The site on this DUF6950 domain-containing protein from Hyphomicrobiales posed a problem of mixed chemistry. Strands and a neighbouring helix presented mostly nonpolar side chains, alongside lysines and backbone groups that are costly to take out of water without a polar partner. A 68-residue minibinder had to accommodate both. All structures and changes in binding described here were predicted, not measured.

Target sequence: MTLHDFLALPHRFRWGGMGGDDCTTFCGTWLQESVGVDPAEEYRGTYSTAKGAHDILTRAGGVVAFVAAALEPMGFKRVQHPQDGDVGVVRAPAGLDGETKEVCAIRFGPLWALLAPSGVIAKKLHHVAAWRAPDGDLNV

Starting binder, the first working design: MTYEEAKAEIFALLREAFGDEAKYWWYVVKGEIQAPSPVQLDPEVAKRLTPEEQERLRELIRAAKAAR

E21S+V28I was predicted to weaken binding. Binder loop residue E21 had rested against target P110, and V28, in the binder's second helix, against target A122. The mutant could not be placed reliably. Isoleucine may have crowded a snug contact, but neither mutation was tested alone.

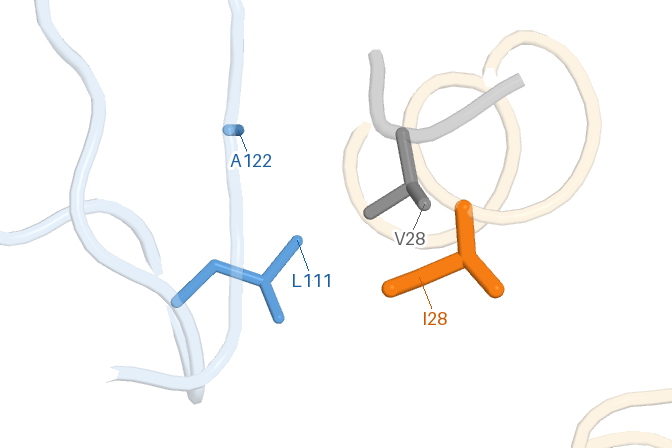
V28I near target L111 and A122, with the old side chain gray, the new one orange and target residues blue. Here and below, any dashes link polar atoms that lie close in one sampled model; only those that persist from model to model count as bonds in the text.

Swapping in E16K+K23G+Q34N gave a stronger predicted binder, which became the working design. Position 16, in the first helix, had no lasting target contact either way, and position 23, in the second, still only grazed target F108. Binder Q34 had hydrogen-bonded to the backbone of target S118 and V120, whereas the shorter N34 merely brushed S118. These contacts did not explain the gain.

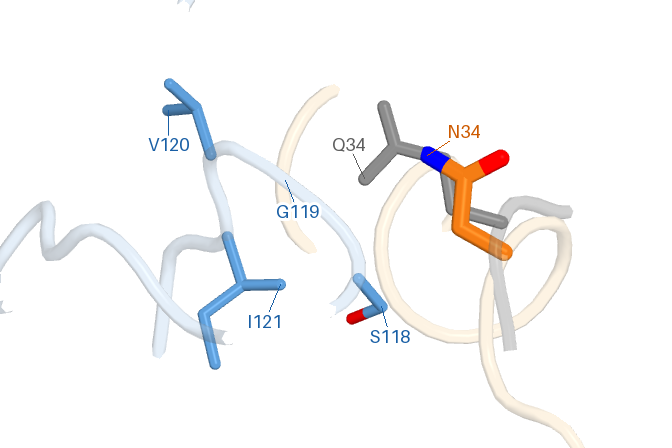
Q34N beside target S118, G119, V120 and I121.

Once Y24P+V28I was introduced, the modelled interaction weakened sharply. In the working design, Y24 in the second helix lay against target H4, F108, G109 and P110, while binder V28 met target A122. No dependable complex emerged. Proline removed the aromatic ring and may have distorted the helix, though isoleucine could have contributed.

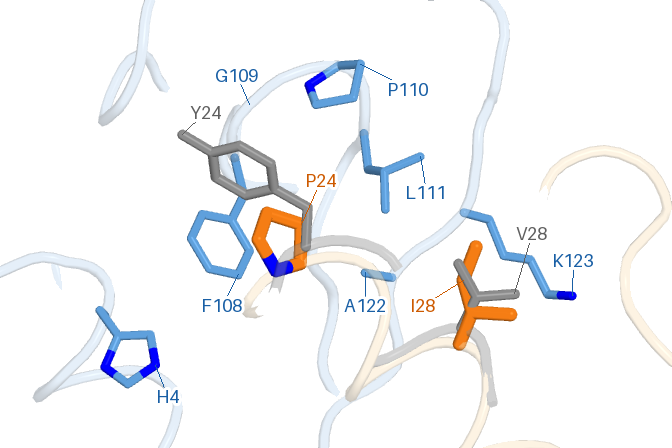
Y24P+V28I with target H4, F108, P110, L111 and A122.

Applied to the working design, Y24D disfavored predicted binding. A short carboxylate replaced the ring covering target H4 and F108 through P110, and the binder's placement became uncertain. This largely nonpolar patch probably offered little compensation for stripping water from a charge.

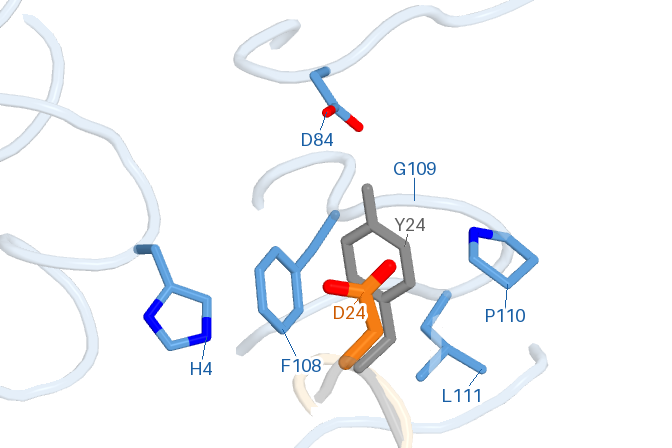
Y24D among target H4, D84, F108, G109 and P110.

With Y24I, the binder's computed hold became much looser. Isoleucine kept the position nonpolar, yet no convincing arrangement on the target was found. Hydrophobicity alone therefore seemed insufficient: a branched side chain probably could not reproduce the flat face that tyrosine had offered target F108, G109 and P110.

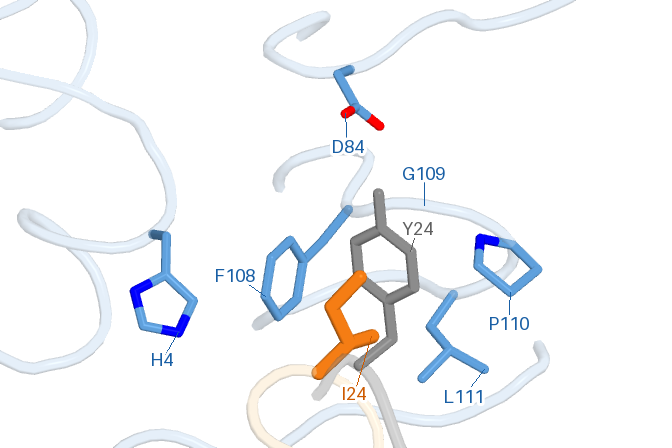
Y24I among target H4, D84, F108, G109 and P110.

What E21P+Y24F+E44K did to predicted binding was weaken it greatly. E44, in the binder's third helix, had formed a salt bridge with target K124, which lysine would be expected to repel. The mutant also lost the Y24 hydroxyl and constrained the binder loop beside target P110. Its geometry was unresolved, and these effects could not be separated.

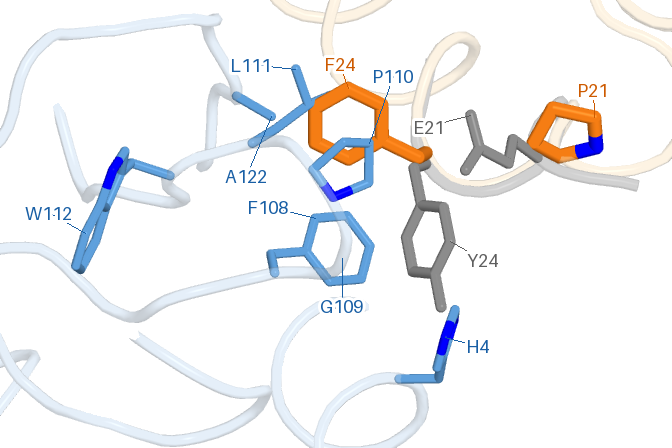
E21P+Y24F overlaid on the earlier design's pose, near target H4, F108 and P110.

Swapping in Y24E+N34Q+D42Q left a far weaker predicted binder, with no trustworthy contacts to inspect. Binder loop residue D42 had paired with target K123, a salt bridge that neutral glutamine could not preserve. Glutamate also replaced the ring beside target F108 with a charge. Restoring the original glutamine at position 34 did not rescue the combination.

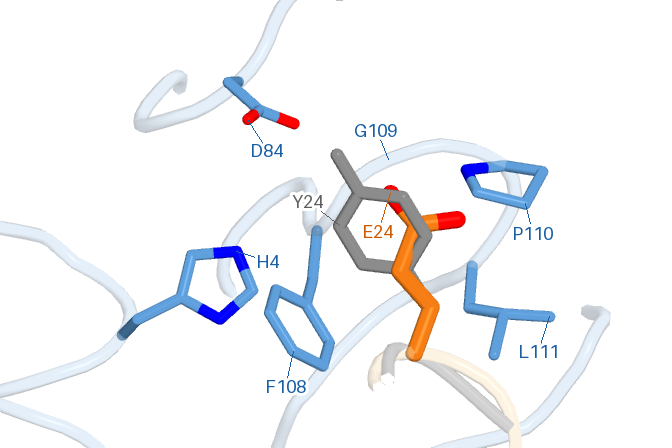
Y24E overlaid on the earlier design's pose, near target H4, D84, F108 and P110.

Once G23S+Y27H+N34H was introduced, the computed interaction weakened severely. Y27, in the binder's second helix, had nestled against target L7, F108 and V120, with a hydrogen bond between its backbone and that of target A122. The other two positions had made only glancing contacts. Smaller, more polar histidine may have suited that patch poorly, but the mutant's placement was uncertain and no mutation was isolated.

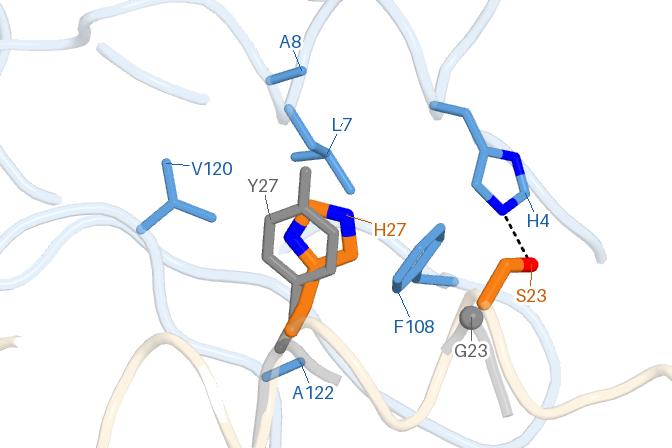
G23S+Y27H with target H4, L7, F108, V120 and A122.

Applied to the working design, E21R+G31S strongly disfavored modelled binding. Arginine reversed the binder's charge beside target P110, while serine added bulk where G31, in the second helix, had just reached target I121. Glycine may have allowed a close approach there, although without a reliable complex either mutation remained a plausible cause.

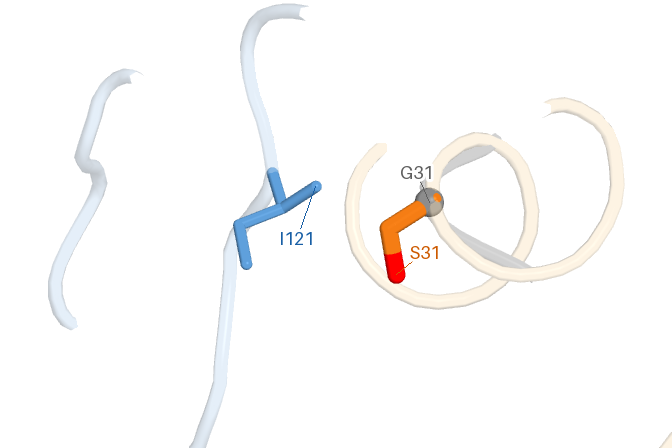
G31S overlaid on the earlier design's pose, beside target I121.

The change E21N+W25Y+D42N made the predicted hold much looser. Binder E21 had touched target P110, W25 in the second helix had covered target L111, and binder D42 had paired with target K123. The new contacts could not be established. Losing two negative charges, shrinking the aromatic surface, or both could have accounted for the decline.

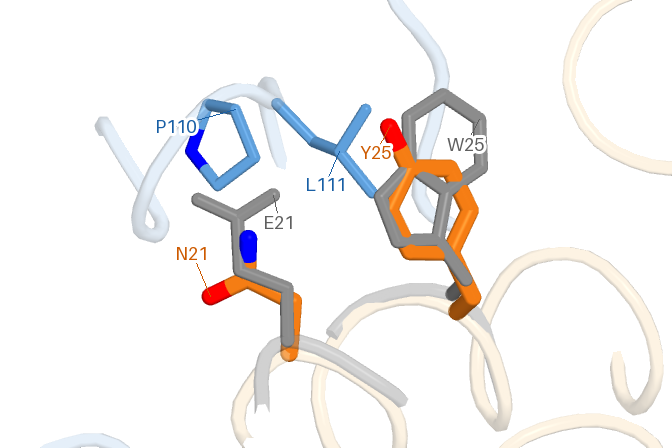
E21N+W25Y beside target P110 and L111.

Y27Q alone greatly weakened predicted binding. A flexible polar amide replaced the ring against target L7, F108 and V120, leaving the binding mode unclear. Since glutamine could in principle make the same backbone hydrogen bond to target A122, lost nonpolar packing was the likelier explanation.

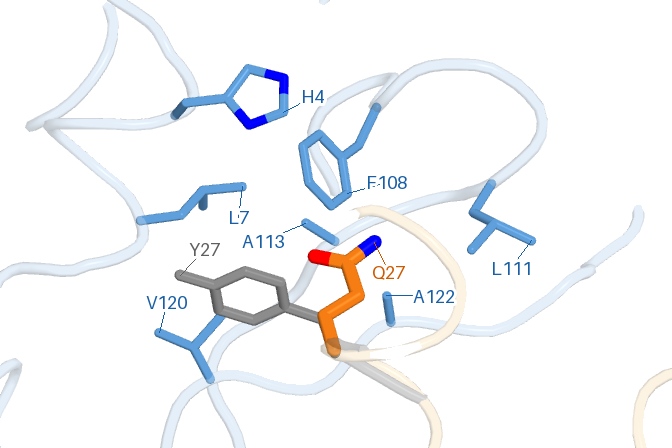
Y27Q overlaid on the earlier design's pose, near target L7, F108, V120 and A122.

Swapping in E21S+Y24F produced a much weaker binder in the prediction. Both original residues had contacted target P110, and the mutant had no well-defined position despite retaining an aromatic ring. The tyrosine hydroxyl may have mattered, but no hydrogen bond had been identified for it, and Y24F was never tested without a mutation at position 21.

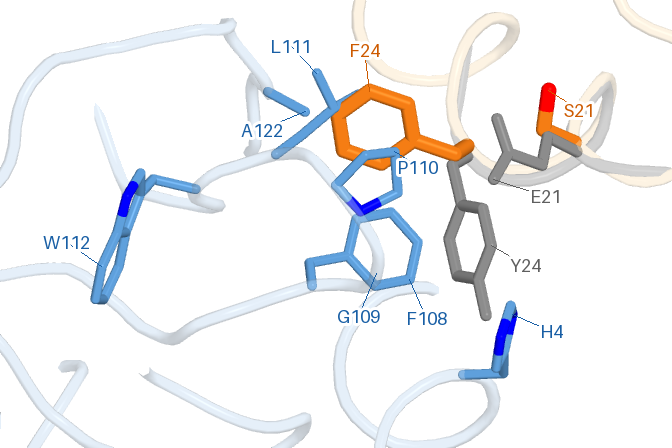
E21S+Y24F overlaid on the earlier design's pose, near target H4, F108 and P110.

Once V28A+E44D was introduced, the modelled interaction weakened. Binder A28 scarcely reached target A122, against which valine had fitted. Binder D44 still touched target K124 but lacked glutamate's salt bridge. Both mutations preserved chemical character while shortening the side chain, suggesting that reach mattered at one or both positions.

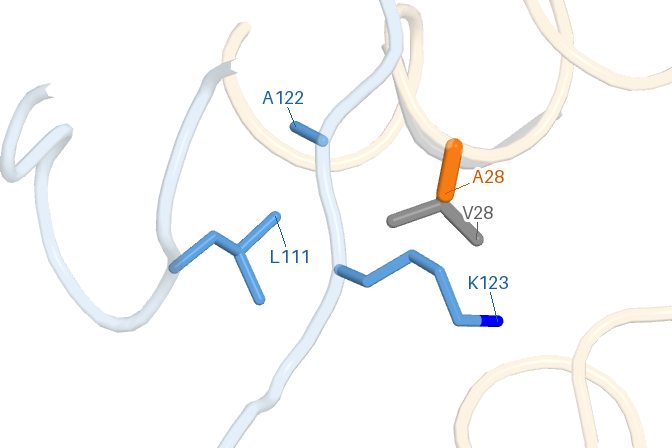
V28A near target L111, A122 and K123.

Applied alone to the working design, D42Y heavily disfavored computed binding. It removed the carboxylate paired with target K123, and the binder could no longer be positioned with confidence. This was the most direct support for that salt bridge, though a bulky ring might also have disturbed the binder loop.

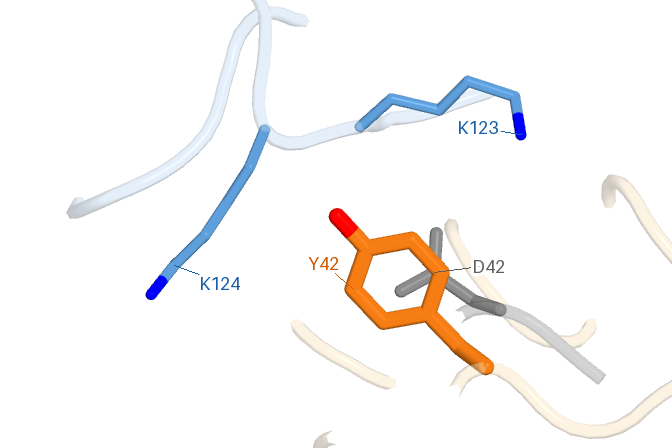
D42Y beside target K123 and K124.

With Y27F+P36D, the predicted hold tightened, and this mutant became the working design. Binder F27 kept target L7 and F108 and gained H4 and A8, while giving up target V120 and the backbone hydrogen bond to A122. Binder loop position 36 made no persistent contact before or after. Removing the hydroxyl may have let the ring settle toward the target helix, but P36D could have helped indirectly.

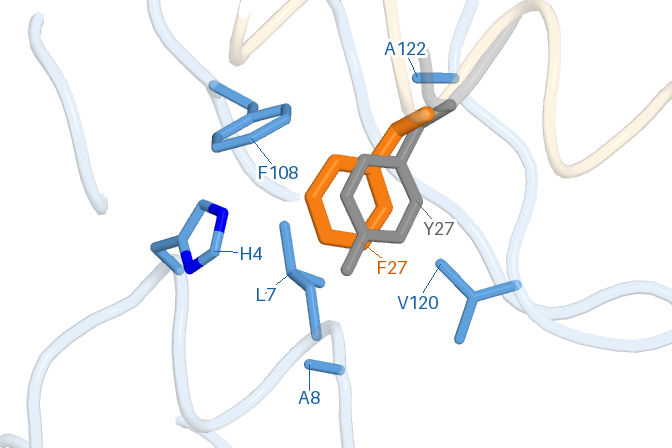
Y27F among target H4, L7, A8, F108, V120 and A122.

What F11L did to predicted binding was strengthen it greatly, and the mutation was kept. Neither residue at this position in the binder's first helix contacted the target consistently, so the interface offered no explanation. Leucine may have improved the binder's internal packing and thus the presentation of its binding face.

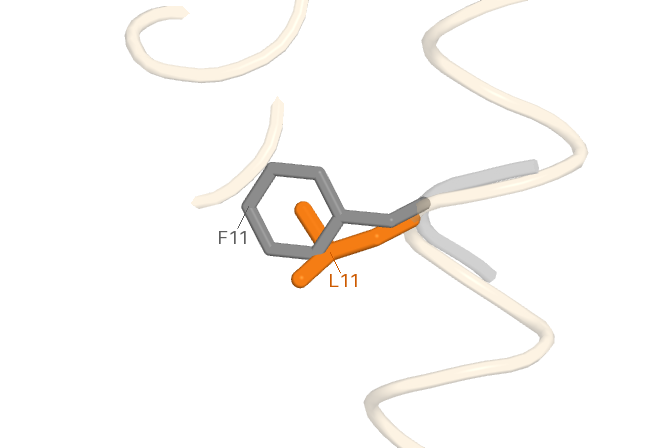
F11L in the binder, with no target residue close enough to be drawn.

The best design overall carried F11L+E16K+K23G+Y27F+Q34N+P36D. It was predicted to bind far better than the starting binder, with a confidently modelled interface.

Final sequence: MTYEEAKAEILALLRKAFGDEAGYWWFVVKGEINADSPVQLDPEVAKRLTPEEQERLRELIRAAKAAR

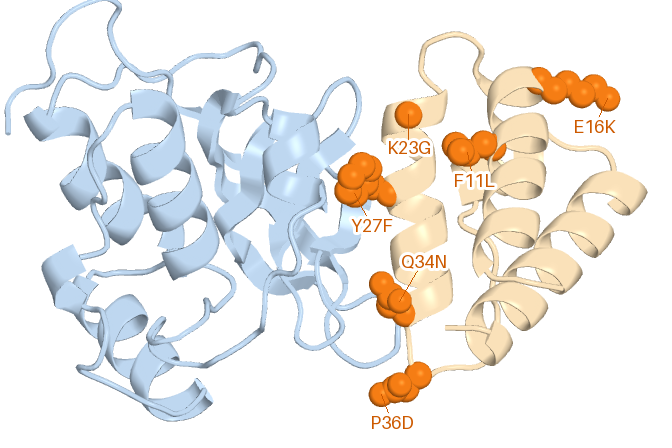
The final complex, with the target pale blue, the binder pale orange and side chains that differ from the start as orange spheres.

The predictions favored a binder helix with an aromatic, largely nonpolar face. Binder Y24 covered target F108, G109 and P110, while binder F27 met target H4, L7, A8 and F108. Alongside them, tryptophan at 25 lay on target L111, valine at 28 on target A122, and glutamate at 21 on target P110. Two acids completed the interface: aspartate at 42 for target K123 and the longer glutamate at 44 for target K124. Away from the contacts, leucine was favored over phenylalanine at 11.

The predictions argued most directly against replacing the rings at binder positions 24 and 27 with nonaromatic side chains, or trading D42 for a bulky neutral residue. They also discouraged altering binder E21, W25 or G31, resizing V28, and shortening or reversing the charge of E44, although those cautions rested on combined mutations alone.